Mutating a minibinder against an Imm33-like domain-containing protein

The target is a bacterial Imm33-like domain-containing protein: MGIKNEQIIICKKYNTEIYPVSDVSKIGVAENVKQTGLYPINGLRHRPKGDTNGWYIWAGENFSYDKNFFLPLHTFHLQIWRPEIIPFLTLPPGYRFLIGENGYEDVWFDELLLNDN

The starting design is a 67-residue minibinder: NNNGISEEEMHKIVIGQLIRMISNLKKMAAESGDPKDLIKSVKRLEKILAKAQKEFAEFLKEEAKKQ

A model of the two together, with the target as the first chain:
């Protein structure tokens, strides 16, 4: 699976390296991400571990407190459910994004995501 | 189990994202010729932030009882 042009565009926009993601790698996704039109979409990337690519993704303005909030899914499911996430998936570990209504987009580095404390 | 994101870490992440989004929307509103909708969004998010901060404080109190 190659790197998509839209992913190259995002990494260039924010001056990051391109950190590929396998379609079969696991991603932590809250169930509410499936709800079309639910914003903001939040993403953060830890260092990949095992078969995971390090991403945790959820939607909405309220956080669920369930222990099973994040479910492990293969990354290829996101293309079908919420394709607006795909351009951001090659951002390196340590990066976060927000996608909002009305074209809101924010990407930044959070070094705390890379600490083991 | 949250696969490497603790509940405490997740509270901090959610609060940080709300603060960042509010700050960015305030800047956009200051530069807008018609900021009414942006101001509405800021006010809604500020209420959500206050709730999130209260919930984090309650979480920390409960964690302290386990110590």
């Amino acid at each position: 699976m190659g790197i998509k042009n839209e992913q190259i565009i995002i990494c260039k926009k924010y001056n990051t390296e391109i950190y590929p993601v396998s379609d079969v790698s696991k991603i932590g996704v809250a169930e509410n991400v499936k709800q079309t039109g639910l914003y903001p979409i939040n993403g953060l990337r830890h260092r990949p571990k095992g078969d995971t690519n390090g991403w945790y993704i959820w939607a909405g303005e309220n956080f669920s407190y369930d222990k099973n909030f994040f479910l492990p899914l293969h990354t290829f499911h996101l293309q079908i459910w919420r394709p607006e996430i795909i351009p951001f998936l090659t951002l390196p570990p340590g990066y976060r994004f927000l996608i909002g209504e009305n074209g809101y987009e924010d990407v930044w580095f959070d070094e705390l995501l890379l600490n083991d404390n | 189990n949250n696969n490497g994101i603790s509940e405490e870490e997740m509270h901090k992440i959610v609060i940080g994202q709300l603060i960042r989004m509010i700050s960015n929307l305030k800047k956009m509103a200051a530069e807008s010729g018609d900021p009414k909708d942006l101001i509405k969004s800021v006010k809604r998010l500020e209420k959500i932030l206050a709730k999130a901060q209260k919930e984090f404080a309650e979480f920390l109190k409960e964690e302290a009882k386990k110590q």

The binder lays its first helix across target strands bearing L44, W58, R96, L98, Y104, D106 and W108, with the target's loop residues F63 and Y65 alongside. The binder's N-terminal loop rests on target H46 and Y56, and its second helix meets target E61. All structures and outcomes here are computed predictions, not measurements. Each mutant is made from the running best, which at first is the starting design.

1. Does I13L send predicted binding up, send it down or leave it flat? Flat. In the first helix, I13 sits against target L44 and W58 and hydrogen-bonds through its backbone to target R96. Leucine is just as large and hydrophobic, but the mutant cannot be placed reliably on the target, so its contacts are unknown. The starting design stays.

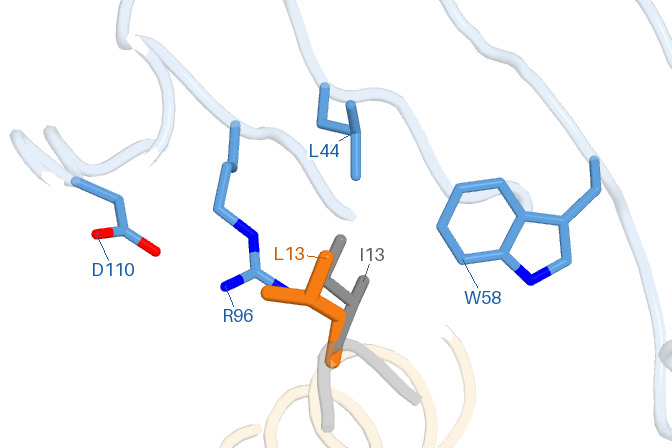
I13L beside target L44, W58 and R96, with the old side chain in gray, the new one in orange and target residues in blue. Throughout, dashed lines are the polar contacts of just the one model drawn; the text follows the consensus of the predictions, so the two can differ.

2. How does E9Q rank against the running best in predicted binding? Level with it. E9, in the first helix, only grazes target H46. Glutamine removes the charge and also brushes target L112, N115 and N117, without settling against any of them. Binder Q17 loses its packing against target W58, R96 and W108 at no evident net cost. The mutation is not kept.

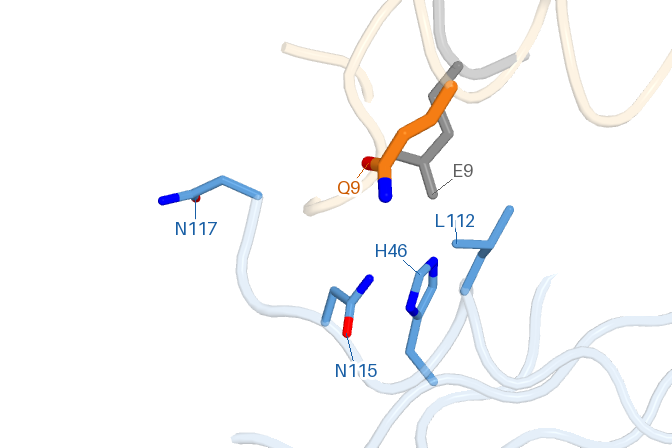
E9Q with target H46, L112, N115 and N117.

3. Could M10I strengthen binding? No, it is predicted to weaken it. M10 reaches from the first helix into an aromatic cluster of target W58, F63 and F70. The mutant has no dependable bound model, but a plausible reading is that the shorter, branched isoleucine fits among these rings less well than a flexible methionine. M10 stays.

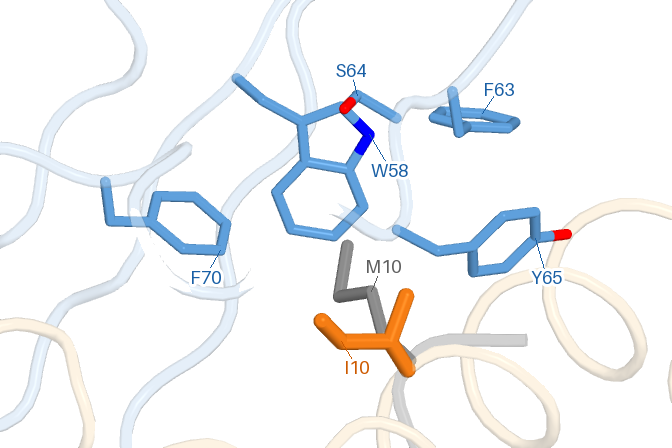
M10I among target W58, F63, Y65 and F70.

4. Does the I5V mutant gain or lose affinity? It is predicted to lose affinity. I5, in the N-terminal loop, lies against target H46 and Y56. Valine is one carbon smaller and may cover those rings less fully, though the mutant's placement is too uncertain to confirm this. I5 is retained.

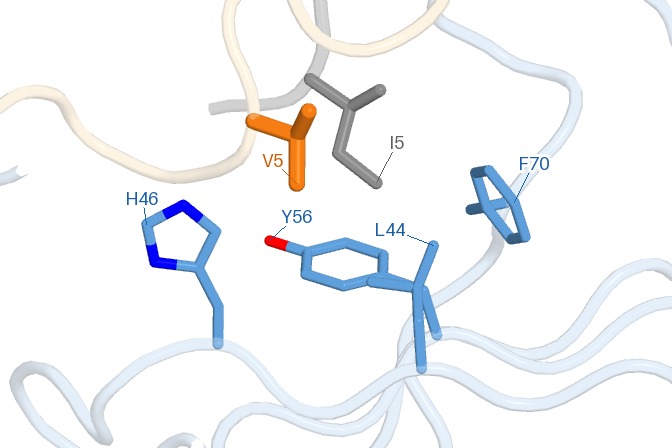
I5V near target L44, H46, Y56 and F70.

5. Are I13W and Q17D together expected to enhance or reduce affinity? They are expected to reduce it. Both sit on the first helix, where I13 touches target L44 and W58, and Q17 nestles among target N42, W58, R96, L98 and W108. Tryptophan may be too bulky, or a charged aspartate costly to bury. With no trustworthy model of the complex and two changes at once, neither can be singled out, and both are dropped.

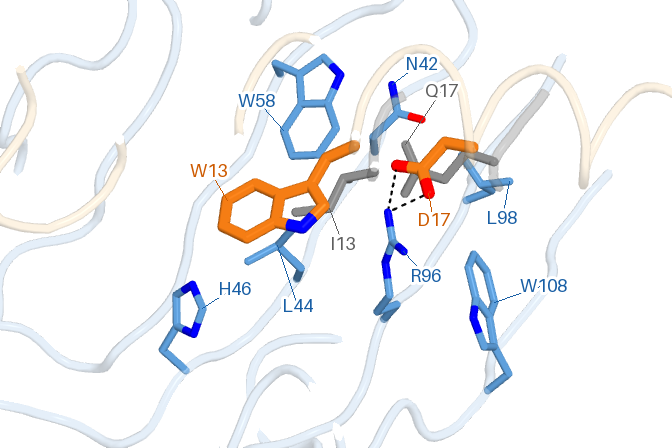
I13W and Q17D with target N42, L44, W58, R96, L98 and W108.

6. Is predicted binding up, down or flat with E9D? Flat. Aspartate keeps the negative charge on a shorter side chain and trades a glancing contact with target H46 for an equally faint one with target L112. Neither acid seems to contribute much, and the running best is unchanged.

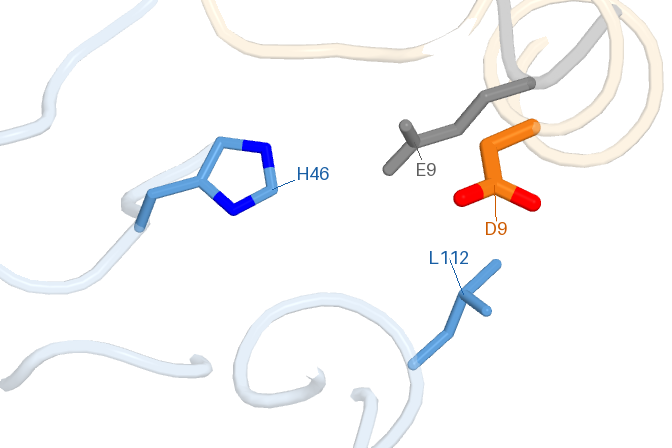
E9D with target H46 and L112.

7. Where does R20M rank against the running best in modelled binding? Below it. From the first helix, R20 forms a salt bridge with target D106 and leans on target W108. Methionine is long but uncharged, so losing the ion pair is a likely cause, although the mutant yields no reliable bound structure. R20 stays.

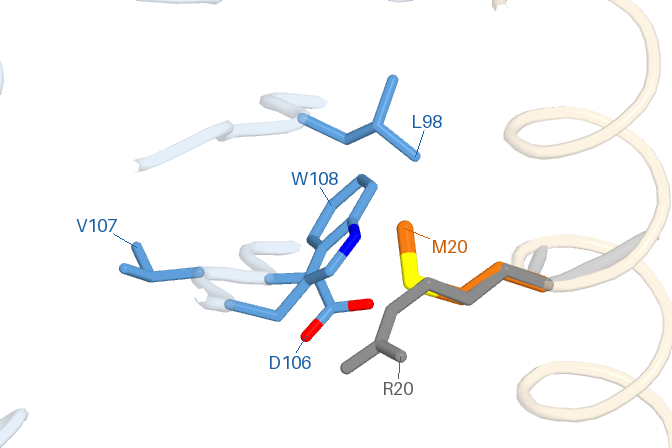
R20M, laid onto the earlier design's pose, with target L98, D106 and W108.

8. Could E9L boost binding? Yes, it is predicted to do so. Where glutamate only skims target H46, leucine packs against target L112, and binder I13 gains contact with target L113. Engaging these two helical leucines with hydrophobic side chains seems to outweigh the packing that binder Q17 loses against target N42, W58 and R96. The E9L mutant becomes the running best.

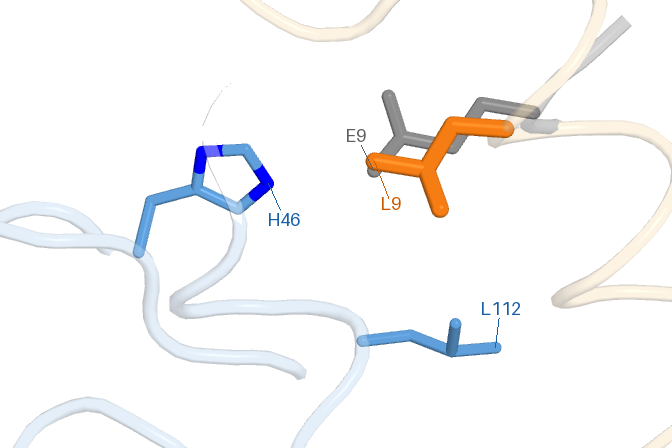
E9L with target H46 and L112.

9. Does N24E gain or lose affinity relative to the running best? It is predicted to lose a great deal. N24, farther along the first helix, hydrogen-bonds to target Y104 and D106. Glutamate is longer, lacks the amide's hydrogen-bond donor and would bring a negative charge close to target D106. That mismatch is an inference, since the mutant's position on the target is unresolved. N24 stays.

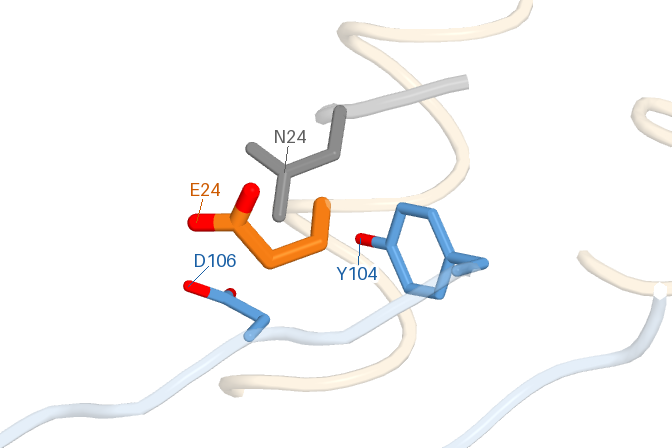
N24E beside target Y104 and D106.

10. With L9 now in the binder, is I13L expected to enhance or reduce affinity? It is expected to enhance it greatly. L13 keeps isoleucine's contacts with target L44, R96 and L113, including the backbone hydrogen bond to R96, and exchanges target W58 for L112. Binder N2 loses its packing against target F70, as does binder M10 against target W58. The same mutation makes no clear difference alongside E9, which suggests that the binder's two leucines cooperate around target L112. I13L is carried forward with E9L.

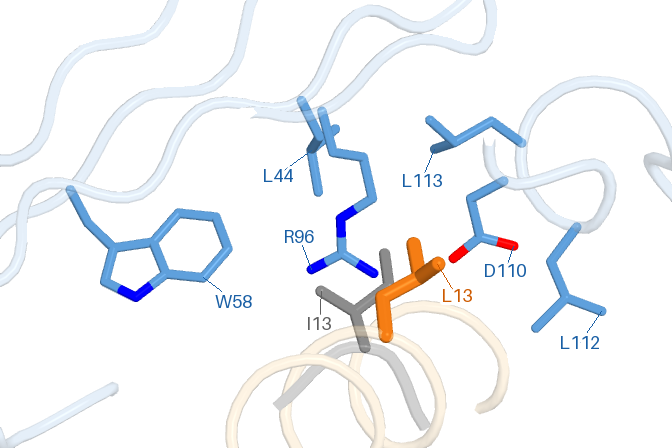
I13L with target L44, W58, R96, L112 and L113.

11. Does R44D move predicted binding up, down or not at all? Down. R44, in the binder's second helix, lies against target E61 and forms a salt bridge with it. Aspartate makes no lasting contact with the target, probably because it is short and carries the same charge as that glutamate. R44 is retained.

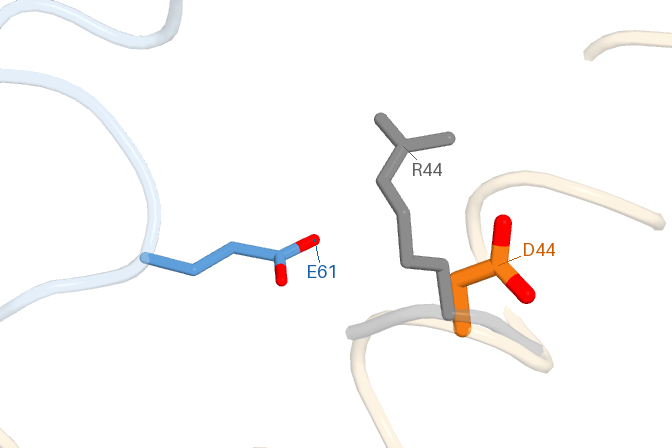
R44D with target E61.

12. How does K51N compare with the running best in predicted binding? It is about level. K51, also in the second helix, just brushes target N62, and asparagine has no consistent partner on the target. There seems to be little to lose at this edge of the interface. The mutation is not kept.

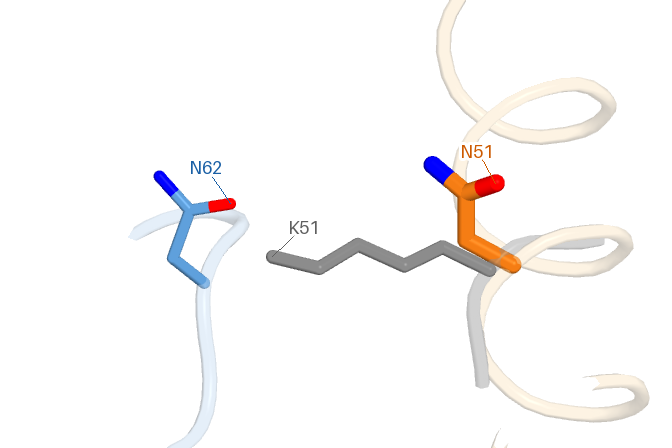
K51N with target N62.

13. Could R44Y improve binding? No, binding is predicted to fall. Tyrosine still rests against target E61 but cannot form arginine's salt bridge. Taken with R44D, this suggests that the positive charge matters here and that contact alone does not replace it. R44 again stays.

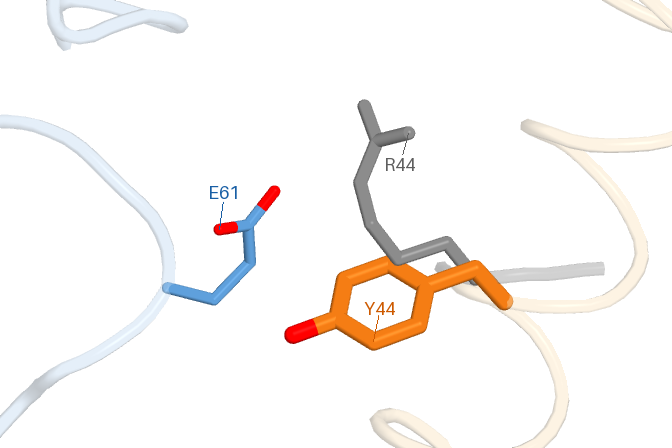
R44Y with target E61.

14. Does a mutant with both L9K and I48N gain or lose affinity? Neither, by prediction. K9 keeps leucine's packing against target L112, adds L113, and hydrogen-bonds to target H46 and to the backbone of target L112, L113 and N115. In the second helix, I48's packing against target E61 gives way to faint contacts with E61 and N62. Elsewhere, binder K12 and Q17 gain contacts while binder E7, R20 and M21 lose some. Gains and losses may cancel, but the two mutations cannot be judged separately, and neither is kept.

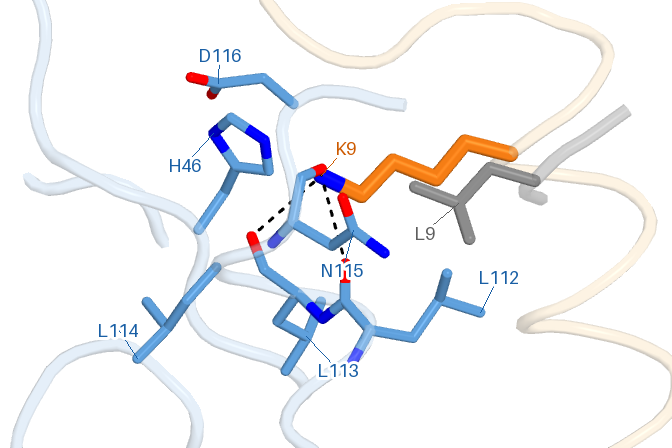
L9K with target H46, L112, L113 and N115.

15. Is H11V expected to raise or lower affinity? It is expected to lower it sharply. In the running best, H11 of the first helix both touches target Y65 and hydrogen-bonds to it. Valine still touches the tyrosine but has no polar group on its side chain. The missing hydrogen bond is the likely cause, and new packing of binder M10 against target F70 and binder Q17 against target L98 does not compensate. H11 stays.

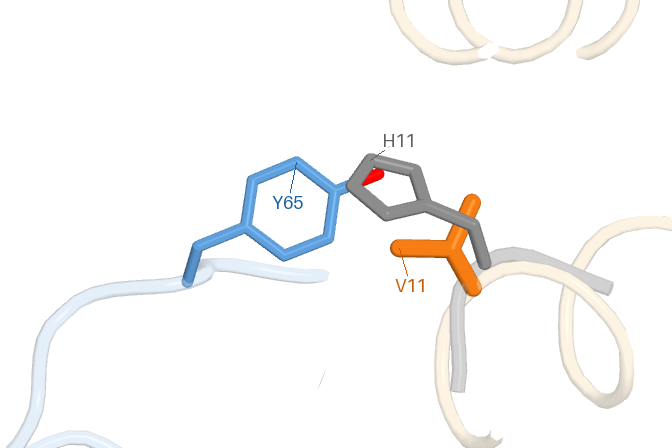
H11V beside target Y65.

16. Is predicted binding up, down or flat with R20L? Down, by a wide margin. Leucine cannot reproduce arginine's salt bridge with target D106 and may also be too short to lie along target W108. The mutant's binding geometry is uncertain, but methionine and leucine both faring worse points to a need for the charge. R20 is retained.

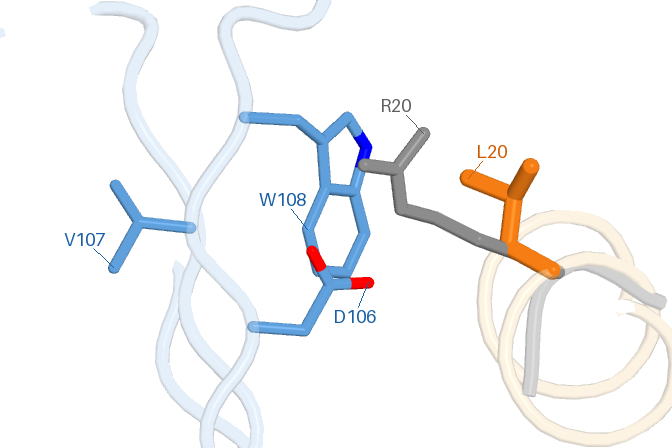
R20L, laid onto the earlier design's pose, with target D106, V107 and W108.

17. Where does M21H rank against the running best in predicted binding? Above it. M21, in the first helix, sits against target P40, L98 and Y104. Histidine preserves those contacts and adds a hydrogen bond to Y104, which plausibly explains the gain. Nearby, binder Q17 shifts its packing from target W108 to L98, and binder R20 loses packing against target D106 while keeping the salt bridge. M21H joins the running best.

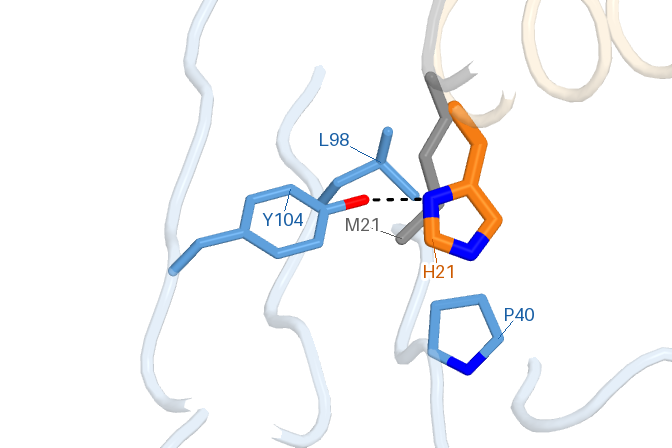
M21H among target P40, L98 and Y104.

18. Could I5Y tighten binding? No, it is predicted to loosen it. Tyrosine lies against target H46 and Y56 just as isoleucine does, and the only contact lost is the packing of binder R44 against target E61. The contacts do not readily explain this result. I5 stays.

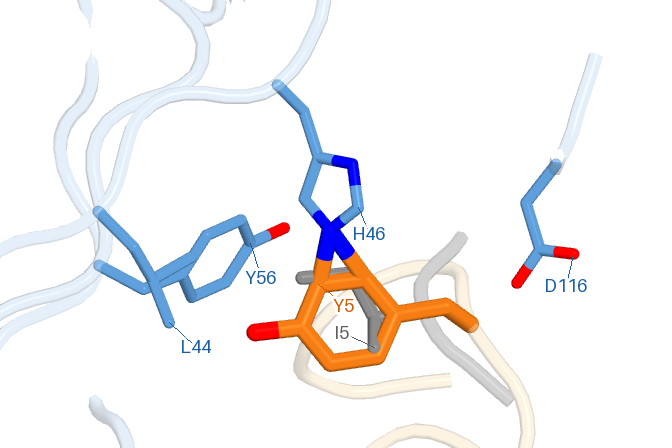
I5Y near target L44, H46, Y56 and D116.

19. Do N3F and S6P together gain or lose affinity? They are predicted to gain it. In the N-terminal loop, N3 offers only a backbone hydrogen bond to target Y56. F3 keeps that bond and packs against target G28, Y56, F70, L71 and P72. Binder S6 grazes target N117, whereas P6 grazes target D116. Binder Q17 also gains packing against target W58 and hydrogen bonds to target R96 and the F97 backbone. The ring may bury more surface and proline may stiffen the approach to the helix, but neither mutation is tested alone. Both are kept.

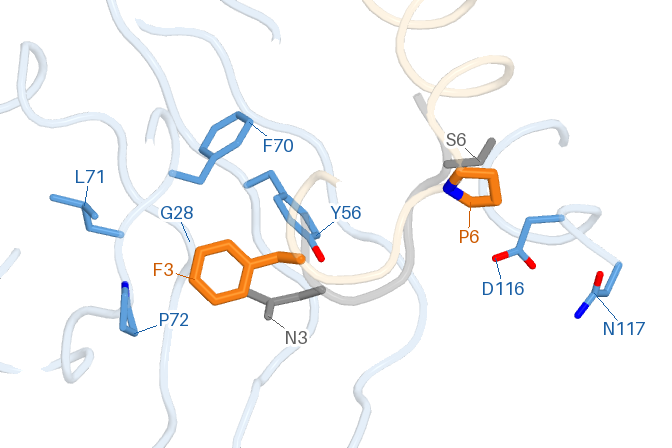
N3F and S6P with target G28, Y56, F70, L71, P72, D116 and N117.

The best design overall carries N3F, S6P, E9L, I13L and M21H. It ranks far above the start in predicted binding, and its interface is modelled with confidence.

Its sequence is: NNFGIPEELMHKLVIGQLIRHISNLKKMAAESGDPKDLIKSVKRLEKILAKAQKEFAEFLKEEAKKQ

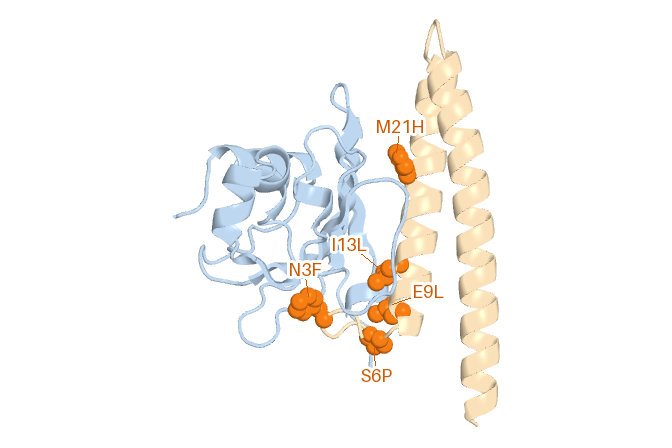
The whole final complex, with the target in pale blue, the binder in pale orange and side chains that differ from the start as orange spheres.

The predictions favor a first helix that combines hydrophobic packing with well-placed polar groups. Leucines at binder positions 9 and 13 together cover target L44, L112 and L113, and the benefit of L13 appears only once L9 is present. Lysine at 9 may also serve, though it is seen only together with I48N. Toward the target's aromatic loop at F63 and Y65, methionine is preferred to isoleucine at binder position 10, and a hydrogen-bonding histidine is strongly preferred to valine at 11.

Farther along, the favored binder keeps Q17 hydrogen-bonded to target N42, R96 and F97, and addresses target Y104 and D106 with H21 and N24. It meets the target's acids with arginines, R20 for target D106 and R44 for target E61. Its N-terminal loop fares best with isoleucine at 5 and the pair F3 and P6.

The predictions argue against nonpolar replacements at binder position 20, glutamate at 24, aspartate or tyrosine at 44, the smaller valine or larger tyrosine at 5, and tryptophan at 13 combined with aspartate at 17.